# Design review of a minibinder against a Treponema Fur family regulator

The target is a Fur family transcriptional regulator from Treponema sp.

Target sequence: MRPVEYKTKVGEEILSFLELQKDTALSVMDICDEMEKRNVKSNITTIYRQLDKLVAAKKVIMHSAKDGKKGLYQYIAGEQECLSHLHIQCTECAKIIHLDCGESKEFTDHIVEEHGIILDFSKTVIYGLCKQCAKKNR

Starting binder sequence: VLTLGGFEVYELEPFEKNDFGIYTGKAYVKKGDKAAYMTARYDDNGFFMYPADDDDDDYDFFPDDDLDRLSELYRPYWLLNQ

In silico complex, binder last:
């Protein structure tokens, strides 16, 4: 049997961790640190490969870090939820807000009806600065 | 083709910045009897090359130590061309 099973276990551990932290977008280093705590032996290249696979399978979404040259990763809680509303991310603390209120639905409906674009919610994130982080930077 | 440390690296896709601010590219990499299609990636954690195939069987061809050396040896090539 090939060592592929070890990489499958790494992917399962990563997905488990991201699911526990589903309200936060996490860096590769955050994931590496957790794998070490779990005594999951993994090279950083293994973690990148597994994350690429999870993103391609739409089990995880990647976000941009603020001013960063790195991705932040977040668990997709059910395909239907992630495909049905907008996400807002604070570029400083990476907090994720799921917009499911009536006004956000009216906005997304407006885009479809008036501008002819069907949004891909799995790839659409609004970036900004939450009030807490804005106070720190002013 | 660029040959270093027993590796042969054939660039397949240019090393370009994606929508997330990360540089990626694609290569075909050979060492002895081993070969794999690979992703080249550069972010705040550094430069890395790793297998990109959908099939996990290609990963069996390159152990982690080989991937670490490949990444270190080929970092200047990828970064100097961008």
């Amino acid at each position: 049997m090939r060592p592929v099973e070890y990489k499958t276990k790494v992917g399962e551990e990563i997905l488990s961790f991201l699911e526990l932290q589903k309200d936060t977008a996490l860096s590769v280093m955050d994931i590496c640190d957790e794998m070490e705590k779990r005594n999951v032996k993994s090279n950083i290249t293994t973690i990148y490969r597994q994350l690429d696979k999870l993103v391609a399978a739409k089990k995880v979404i990647m976000h941009s870090a603020k001013d960063g040259k790195k991705g932040l990763y977040q668990y997709i809680a059910g395909e239907q939820e992630c495909l049905s509303h907008l996400h807002i991310q604070c570029t400083e603390c990476a907090k994720i807000i799921h917009l499911d209120c009536g006004e956000s639905k009216e906005f997304t409906d407006h885009i479809v009806e008036e501008h002819g674009i069907i949004l891909d919610f799995s790839k659409t994130v609004i970036y900004g600065l939450c009030k807490q982080c804005a106070k720190k930077n002013r | 083709v660029l040959t270093l440390g027993g590796f042969e690296v054939y660039e397949l896709e240019p090393f370009e910045k994606n929508d997330f601010g990360i540089y990626t590219g694609k290569a075909y990499v050979k060492k002895g009897d081993k070969a794999a299609y690979m992703t080249a990636r550069y972010d705040d954690n550094g430069f890395f090359m790793y297998p990109a195939d959908d099939d996990d069987d290609d990963y069996d061809f390159f152990p982690d130590d080989d991937l670490d050396r490949l990444s270190e040896l080929y970092r200047p090539y990828w970064l100097l061309n961008q």

Every structure and binding outcome described here comes from computational prediction, not from measurement.

## The central strands and their flanking loops

The first variant combines R41W, Y50M and D60E, and its predicted grip on the target loosens greatly. In the starting design, binder Arg41 lies against target Tyr48, forms a salt bridge with Asp52 and hydrogen bonds to Tyr73. Binder Tyr50 rests on target Tyr48, Arg49 and Asp52, with a hydrogen bond to the last, while binder Asp60 touches target Pro3.

The variant cannot be placed reliably on the target, so its contacts are unknown. Removing both the charge and the hydroxyl that face target Asp52 is a plausible cause, although no substitution can be singled out.

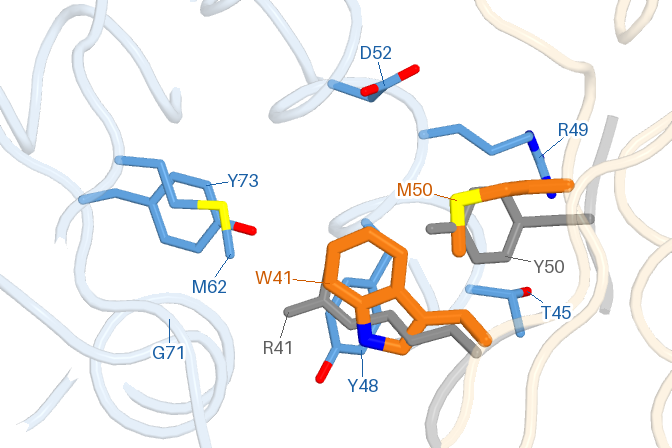
R41W and Y50M near target Tyr48, Arg49, Asp52 and Tyr73, with old side chains in gray, new ones in orange and target residues in blue. In every panel, a dashed line is a polar contact in that particular model; the text counts only contacts that most of the models share.

If the starting binder instead acquires D19E, Y23L and F47L, the complex is predicted to be more stable. Binder Asp19, in a loop, only grazes target Ser64, whereas the longer Glu19 reaches target Lys123, a suitable neighbor for an acid. Binder Phe20 trades target His63 for Val55, binder Ile22 trades target Lys70 for Gly68, and binder Asp54 meets target Lys53.

Binder strand positions 23 and 47 have no lasting contact before or after, so any contribution from them is probably indirect. All three substitutions are carried forward in the best design so far.

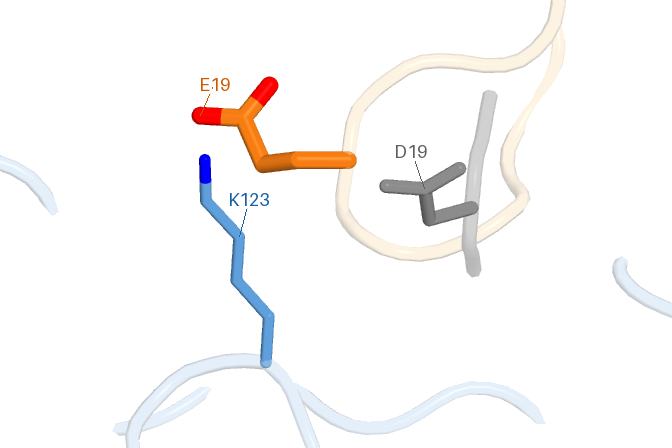
D19E beside target Lys123, with the old binder laid onto the new pose.

Against the best design so far, F62P is computed to bind far more weakly. Neither phenylalanine nor proline at this binder loop position holds a contact with the target. Elsewhere, binder Ile22, Asp54 and Asp64 let go of target Gly68, Lys53 and Asn43 respectively, although binder Arg41 picks up a salt bridge to target Asp52. Proline restricts the backbone and lacks an amide hydrogen, so it may distort the loop, or the binder may miss the aromatic ring internally.

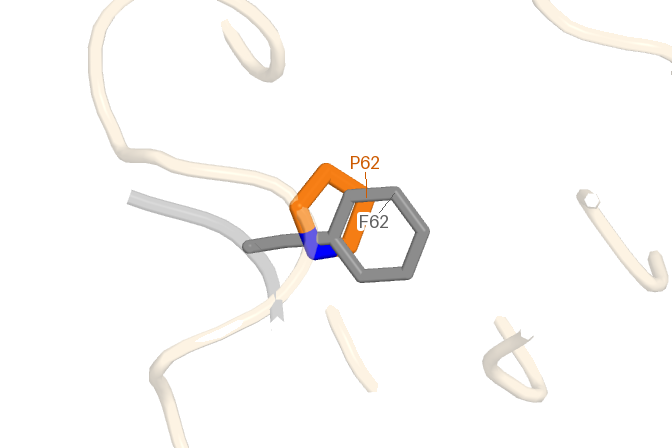
F62P in the binder, with no target residue close enough to be drawn.

F48Y seems to leave predicted affinity about intact. At this binder strand position, either ring sits against target Ile44 and Tyr48, and the added hydroxyl finds no hydrogen bond partner on the target. The shared ring probably does the useful work. A new contact between binder Asp58 and target Val4 brings no clear benefit, and the binder keeps Phe48.

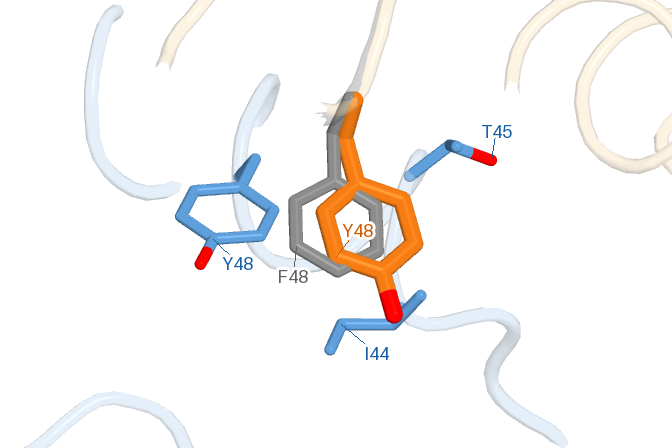
F48Y beside target Ile44, Thr45 and Tyr48.

With D53V in place, the target is predicted to be engaged better than by the best design so far. Binder Asp53, in the loop after the strand carrying Tyr50, offers only a backbone hydrogen bond to target Arg49. Valine instead settles against Asp52 and Lys53 on the target helix. It likely helps by covering the carbon portions of those side chains and removing a negative charge near target Asp52.

Neighboring contacts shift too. The backbone of binder Pro51 now bonds to target Arg49, and binder Asp58 gains a salt bridge to target Arg49 and a hydrogen bond to Gln50, while binder Asp54 leaves target Lys53. D53V is carried forward.

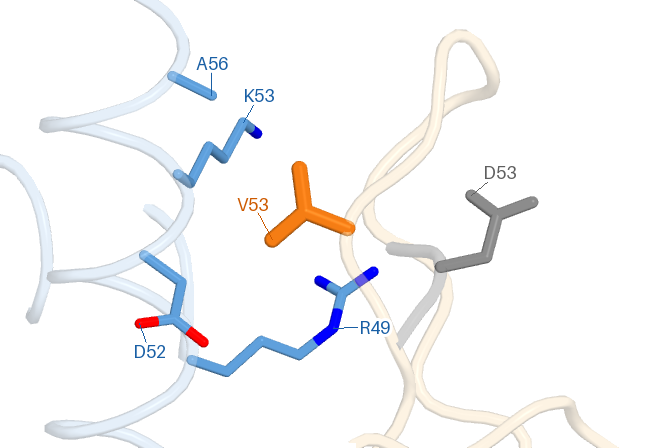
D53V beside target Arg49, Asp52, Lys53 and Ala56.

The modelled grip of the variant with R41Y, D43N and D64I loosens sharply. Before the change, binder Arg41 and Asp43 both lie against target Tyr48, hydrogen bonding to target Tyr73 and Tyr48 respectively. Binder Asp64 pairs with target Lys7, bonds to Tyr6 and touches Asn43. No dependable bound arrangement emerges afterward. Stripping charges from these polar contacts is a likely cause, though the individual costs are unknown.

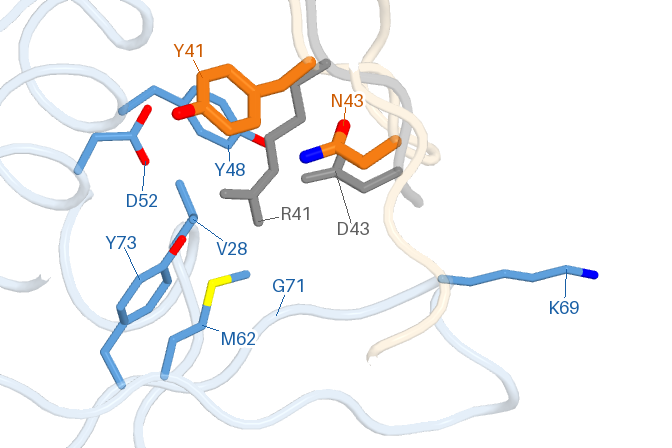
R41Y and D43N near target Tyr48, Asp52 and Tyr73, with the variant laid onto the earlier design's pose.

## The binder's Phe20 loop and helix

Should the binder acquire F20Y, F62P and L67V, the complex is expected to be less stable. Binder Tyr20 keeps the ring contacts with target Val55 and Met62 but lacks the backbone hydrogen bond to Ser64. In the binder helix, Val67 touches target Thr45 as leucine does, while binder Pro62 stays out of contact. The backbone bond from binder Pro51 to target Arg49 also disappears. F62P is suspect from its earlier result, but this combination cannot apportion the loss.

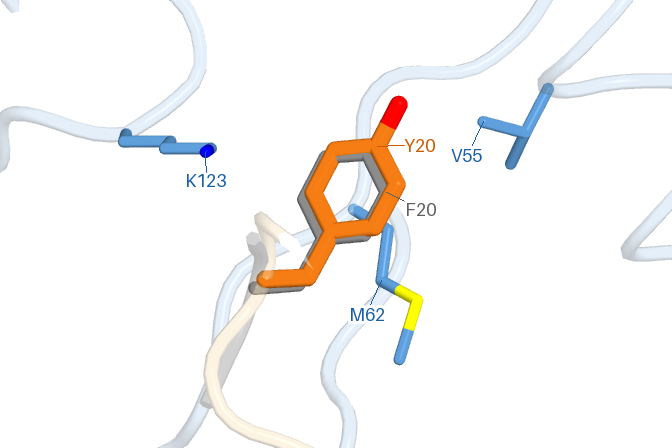
F20Y near target Val55, Met62 and Lys123.

F20Y alone, compared with the best design so far, is about equivalent in predicted binding. Tyrosine covers target Val55 and Met62 and retains a backbone hydrogen bond with Ser64, so this nonpolar patch appears to accept either ring. Salt bridges from binder Lys17 to target Asp67 and from binder Asp58 to target Arg49 vanish without evident cost. The binder keeps Phe20.

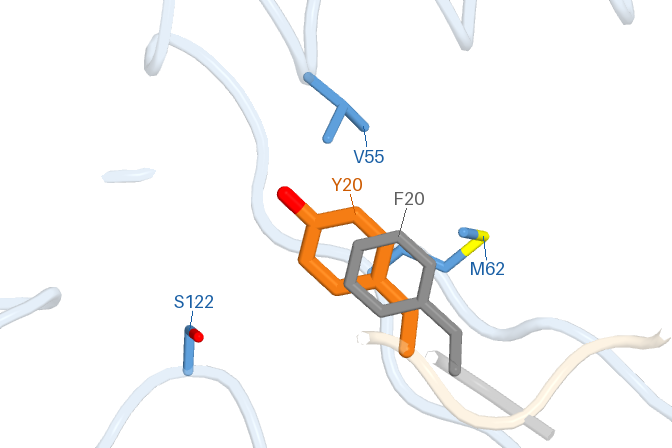
F20Y near target Val55, Met62 and Ser122.

L67V alone appears to diminish predicted affinity. Both side chains touch target Thr45, but valine is shorter and branches next to the backbone, which suits a helix less well. Binder Phe48 and Asp68 gain contacts with target Thr45, and packing against target Asn43 passes from binder Asp64 to Asp68. This suggests that the helix settles into a less favorable position, and leucine is retained.

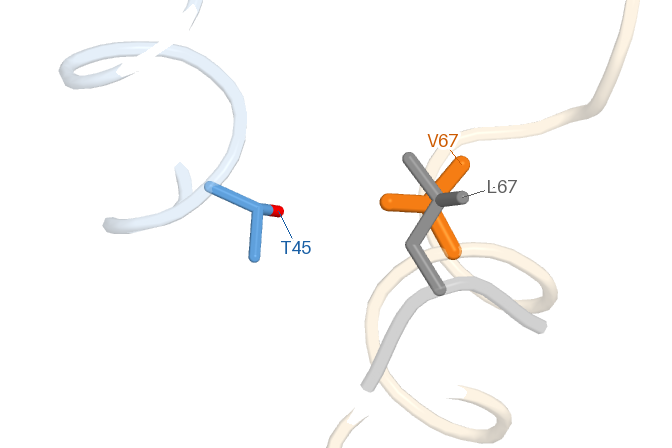
L67V beside target Thr45.

With F20Y, F61N and L67V in place, modelled engagement is worse than for the best design so far. Binder Tyr20 stays on target Val55 and Met62 without the bond to Ser64, and binder position 61 has no persistent contact in either form. Binder Val67 still meets target Thr45, again joined by binder Phe48 and Asp68. L67V is the likeliest cause, since it produces a similar rearrangement and a loss by itself.

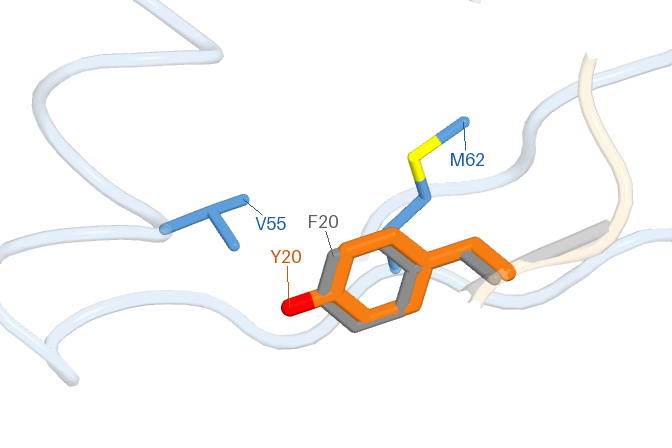
F20Y beside target Val55 and Met62.

The predicted grip of the P76E variant neither tightens nor loosens appreciably. Glutamate usually suits a helix better than proline, but neither engages the target from this binder position. Binder Asp57 takes over the salt bridge to target Arg49 from binder Asp58, which also loses target Gln50. The acidic loop thus seems to have alternative arrangements of similar value. P76E is not adopted.

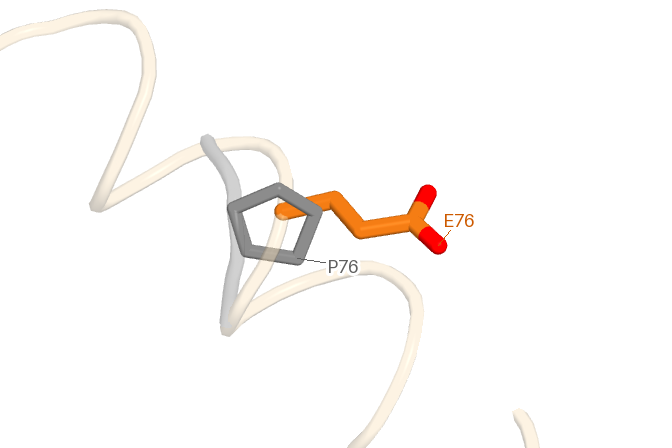
P76E in the binder, with no target residue near enough to be shown.

Assuming the binder takes on F20Y, F61N and L80A, the complex is computed to be about as stable as before. Binder Tyr20 preserves the contacts with target Val55, Met62 and Ser64 and adds Lys123. Binder positions 61 and 80 remain without lasting target contacts. That F20Y and F61N are tolerated here strengthens the case against L67V in their earlier combination. None of these substitutions is kept.

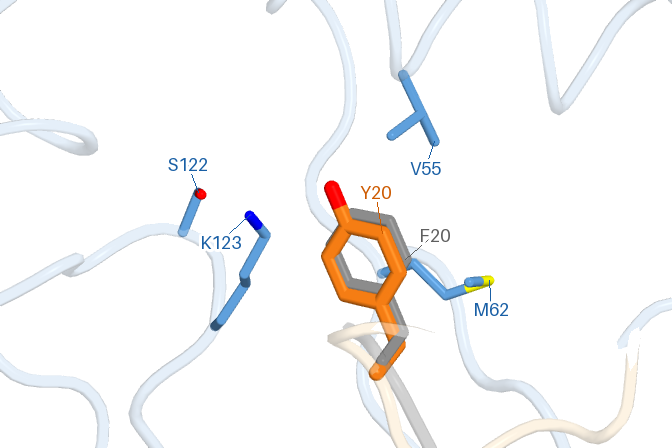
F20Y among target Val55, Met62, Ser122 and Lys123.

## The surface around target Tyr48 and Arg49

Set against the best design so far, the combination of D43E, N45F and P51G is far weaker in predicted binding. Binder Glu43 keeps the hydrogen bond to target Tyr48 and also reaches Lys70 and the Gly71 backbone. Binder Phe45 touches target Met29 and Lys70 but cannot supply asparagine's hydrogen bond to Tyr48. Binder Gly51 merely brushes target Arg49, losing proline's packing and backbone bond.

The lost bonds and glycine's greater flexibility may outweigh the added contacts. Binder Asp44 also comes close to target Asp67, a potentially repulsive pairing. The effects of the three substitutions cannot be separated.

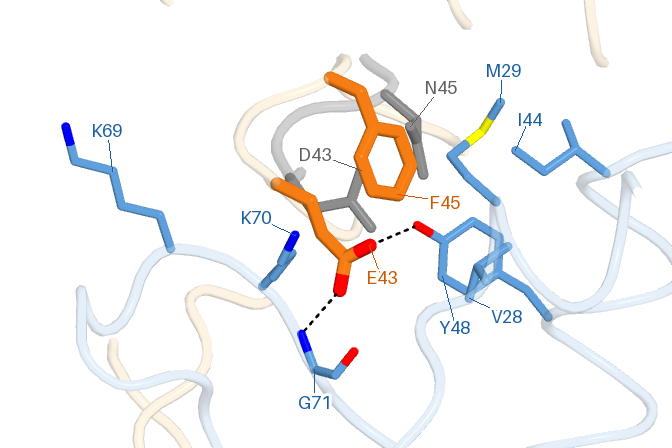
D43E and N45F near target Met29, Tyr48, Lys70 and Gly71.

Y50E seems to diminish computed affinity drastically. Binder Tyr50 spreads across target Tyr48, Arg49 and Asp52 and hydrogen bonds to Asp52, whereas the glutamate variant yields no trustworthy complex. Glutamate could in principle pair with target Arg49, but it removes the broad ring and probably puts a negative charge beside Asp52. This single substitution isolates the importance of binder Tyr50 and suggests that Y50M contributes to the first variant's loss.

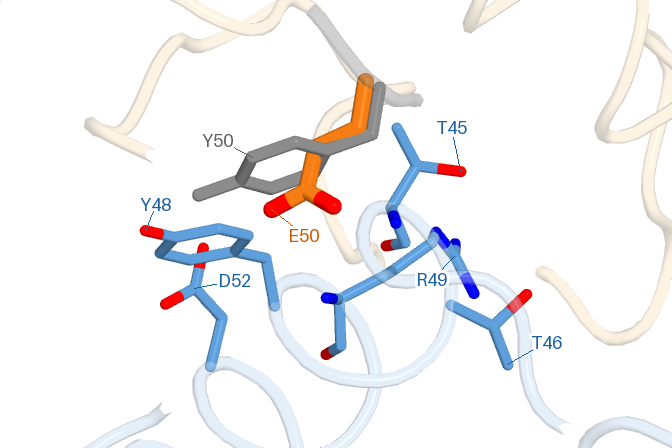
Y50E near target Tyr48, Arg49 and Asp52, with the variant laid onto the earlier design's pose.

## The target strands around Met62

With I22F, F48L and D58E in place, the target is expected to be engaged far worse than by the best design so far. Binder Ile22 fits against target Met62, Ser64 and Gly68, while the bulkier phenylalanine contacts Met62 and Lys70. Binder Leu48 keeps target Ile44 and Tyr48 and adds Thr45, but offers no aromatic face.

Binder Glu58 only skims target Arg49, giving up aspartate's links to Arg49, Gln50 and Lys53. The Arg49 and Gln50 links also lapse in neutral variants, so their loss alone is unlikely to explain the drop. Any of the three substitutions could contribute.

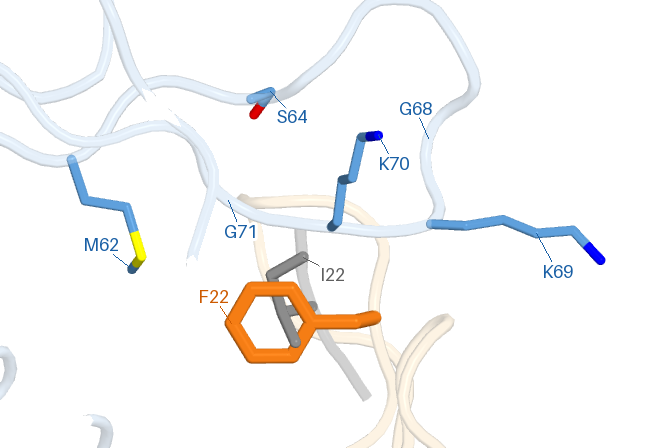
I22F near target Met62, Ser64, Gly68 and Lys70.

The predicted grip of the I22T variant loosens. Threonine keeps the branching that suits a strand, but it is smaller and more polar. It makes only glancing contact with target Met62 and Gly71, in place of isoleucine's fit against Met62, Ser64 and Gly68. Binder Phe20 also loses target Val55, and binder Arg41 trades its bond to target Tyr73 for a salt bridge with Asp52. Isoleucine's nonpolar bulk probably helps seat this side of the interface, and it is retained.

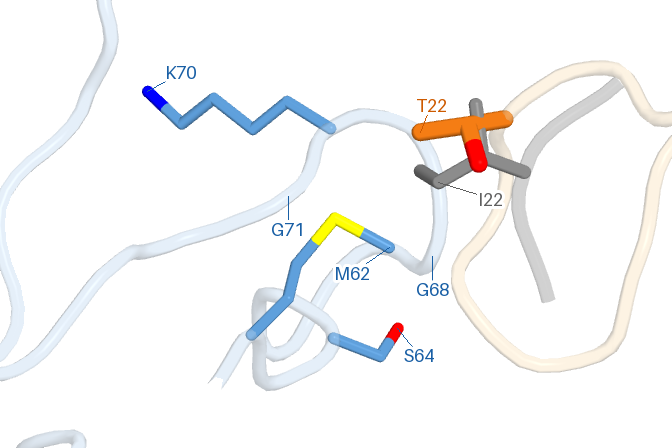
I22T near target Met62, Ser64, Gly68 and Gly71.

## The interface as a whole

The best design overall carries D19E, Y23L, F47L and D53V. It is predicted to bind far better than the starting design, and its interface is modelled with confidence.

Final binder sequence: VLTLGGFEVYELEPFEKNEFGILTGKAYVKKGDKAAYMTARYDDNGLFMYPAVDDDDDYDFFPDDDLDRLSELYRPYWLLNQ

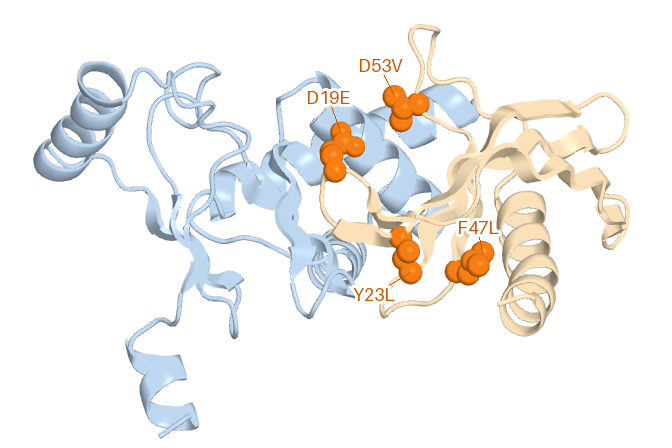
The final complex, with the target in pale blue, the binder in pale orange and side chains that differ from the start as orange spheres.

The predictions favor a binder that covers the target helix from Ile44 to Lys53. The clearest preferences there are tyrosine at binder position 50, for its ring and its hydrogen bond to target Asp52, and valine over aspartate at binder position 53. Binder position 48 accepts phenylalanine or tyrosine. On either side, the models favor sizable aliphatic side chains: binder Ile22 against target Met62, and binder Leu67 against target Thr45. Either phenylalanine or tyrosine at binder position 20 covers target Val55 and Met62.

The favored design also keeps binder Arg41, Asp43 and Asn45 as polar partners around target Tyr48, binder Pro51 against target Arg49, and binder Glu19, Asp58, Asp60 and Asp64 facing the target's basic residues. Evidence for these is less direct, because each is changed only in combination.

The predictions argue against acids at binder positions 50 and 53, smaller side chains at 22 and 67, and proline at 62, even though that position makes no lasting contact with the target. They favor preserving the close packing and the hydrogen bonds around target Tyr48 over optimizing peripheral salt bridges, several of which come and go with little computed effect.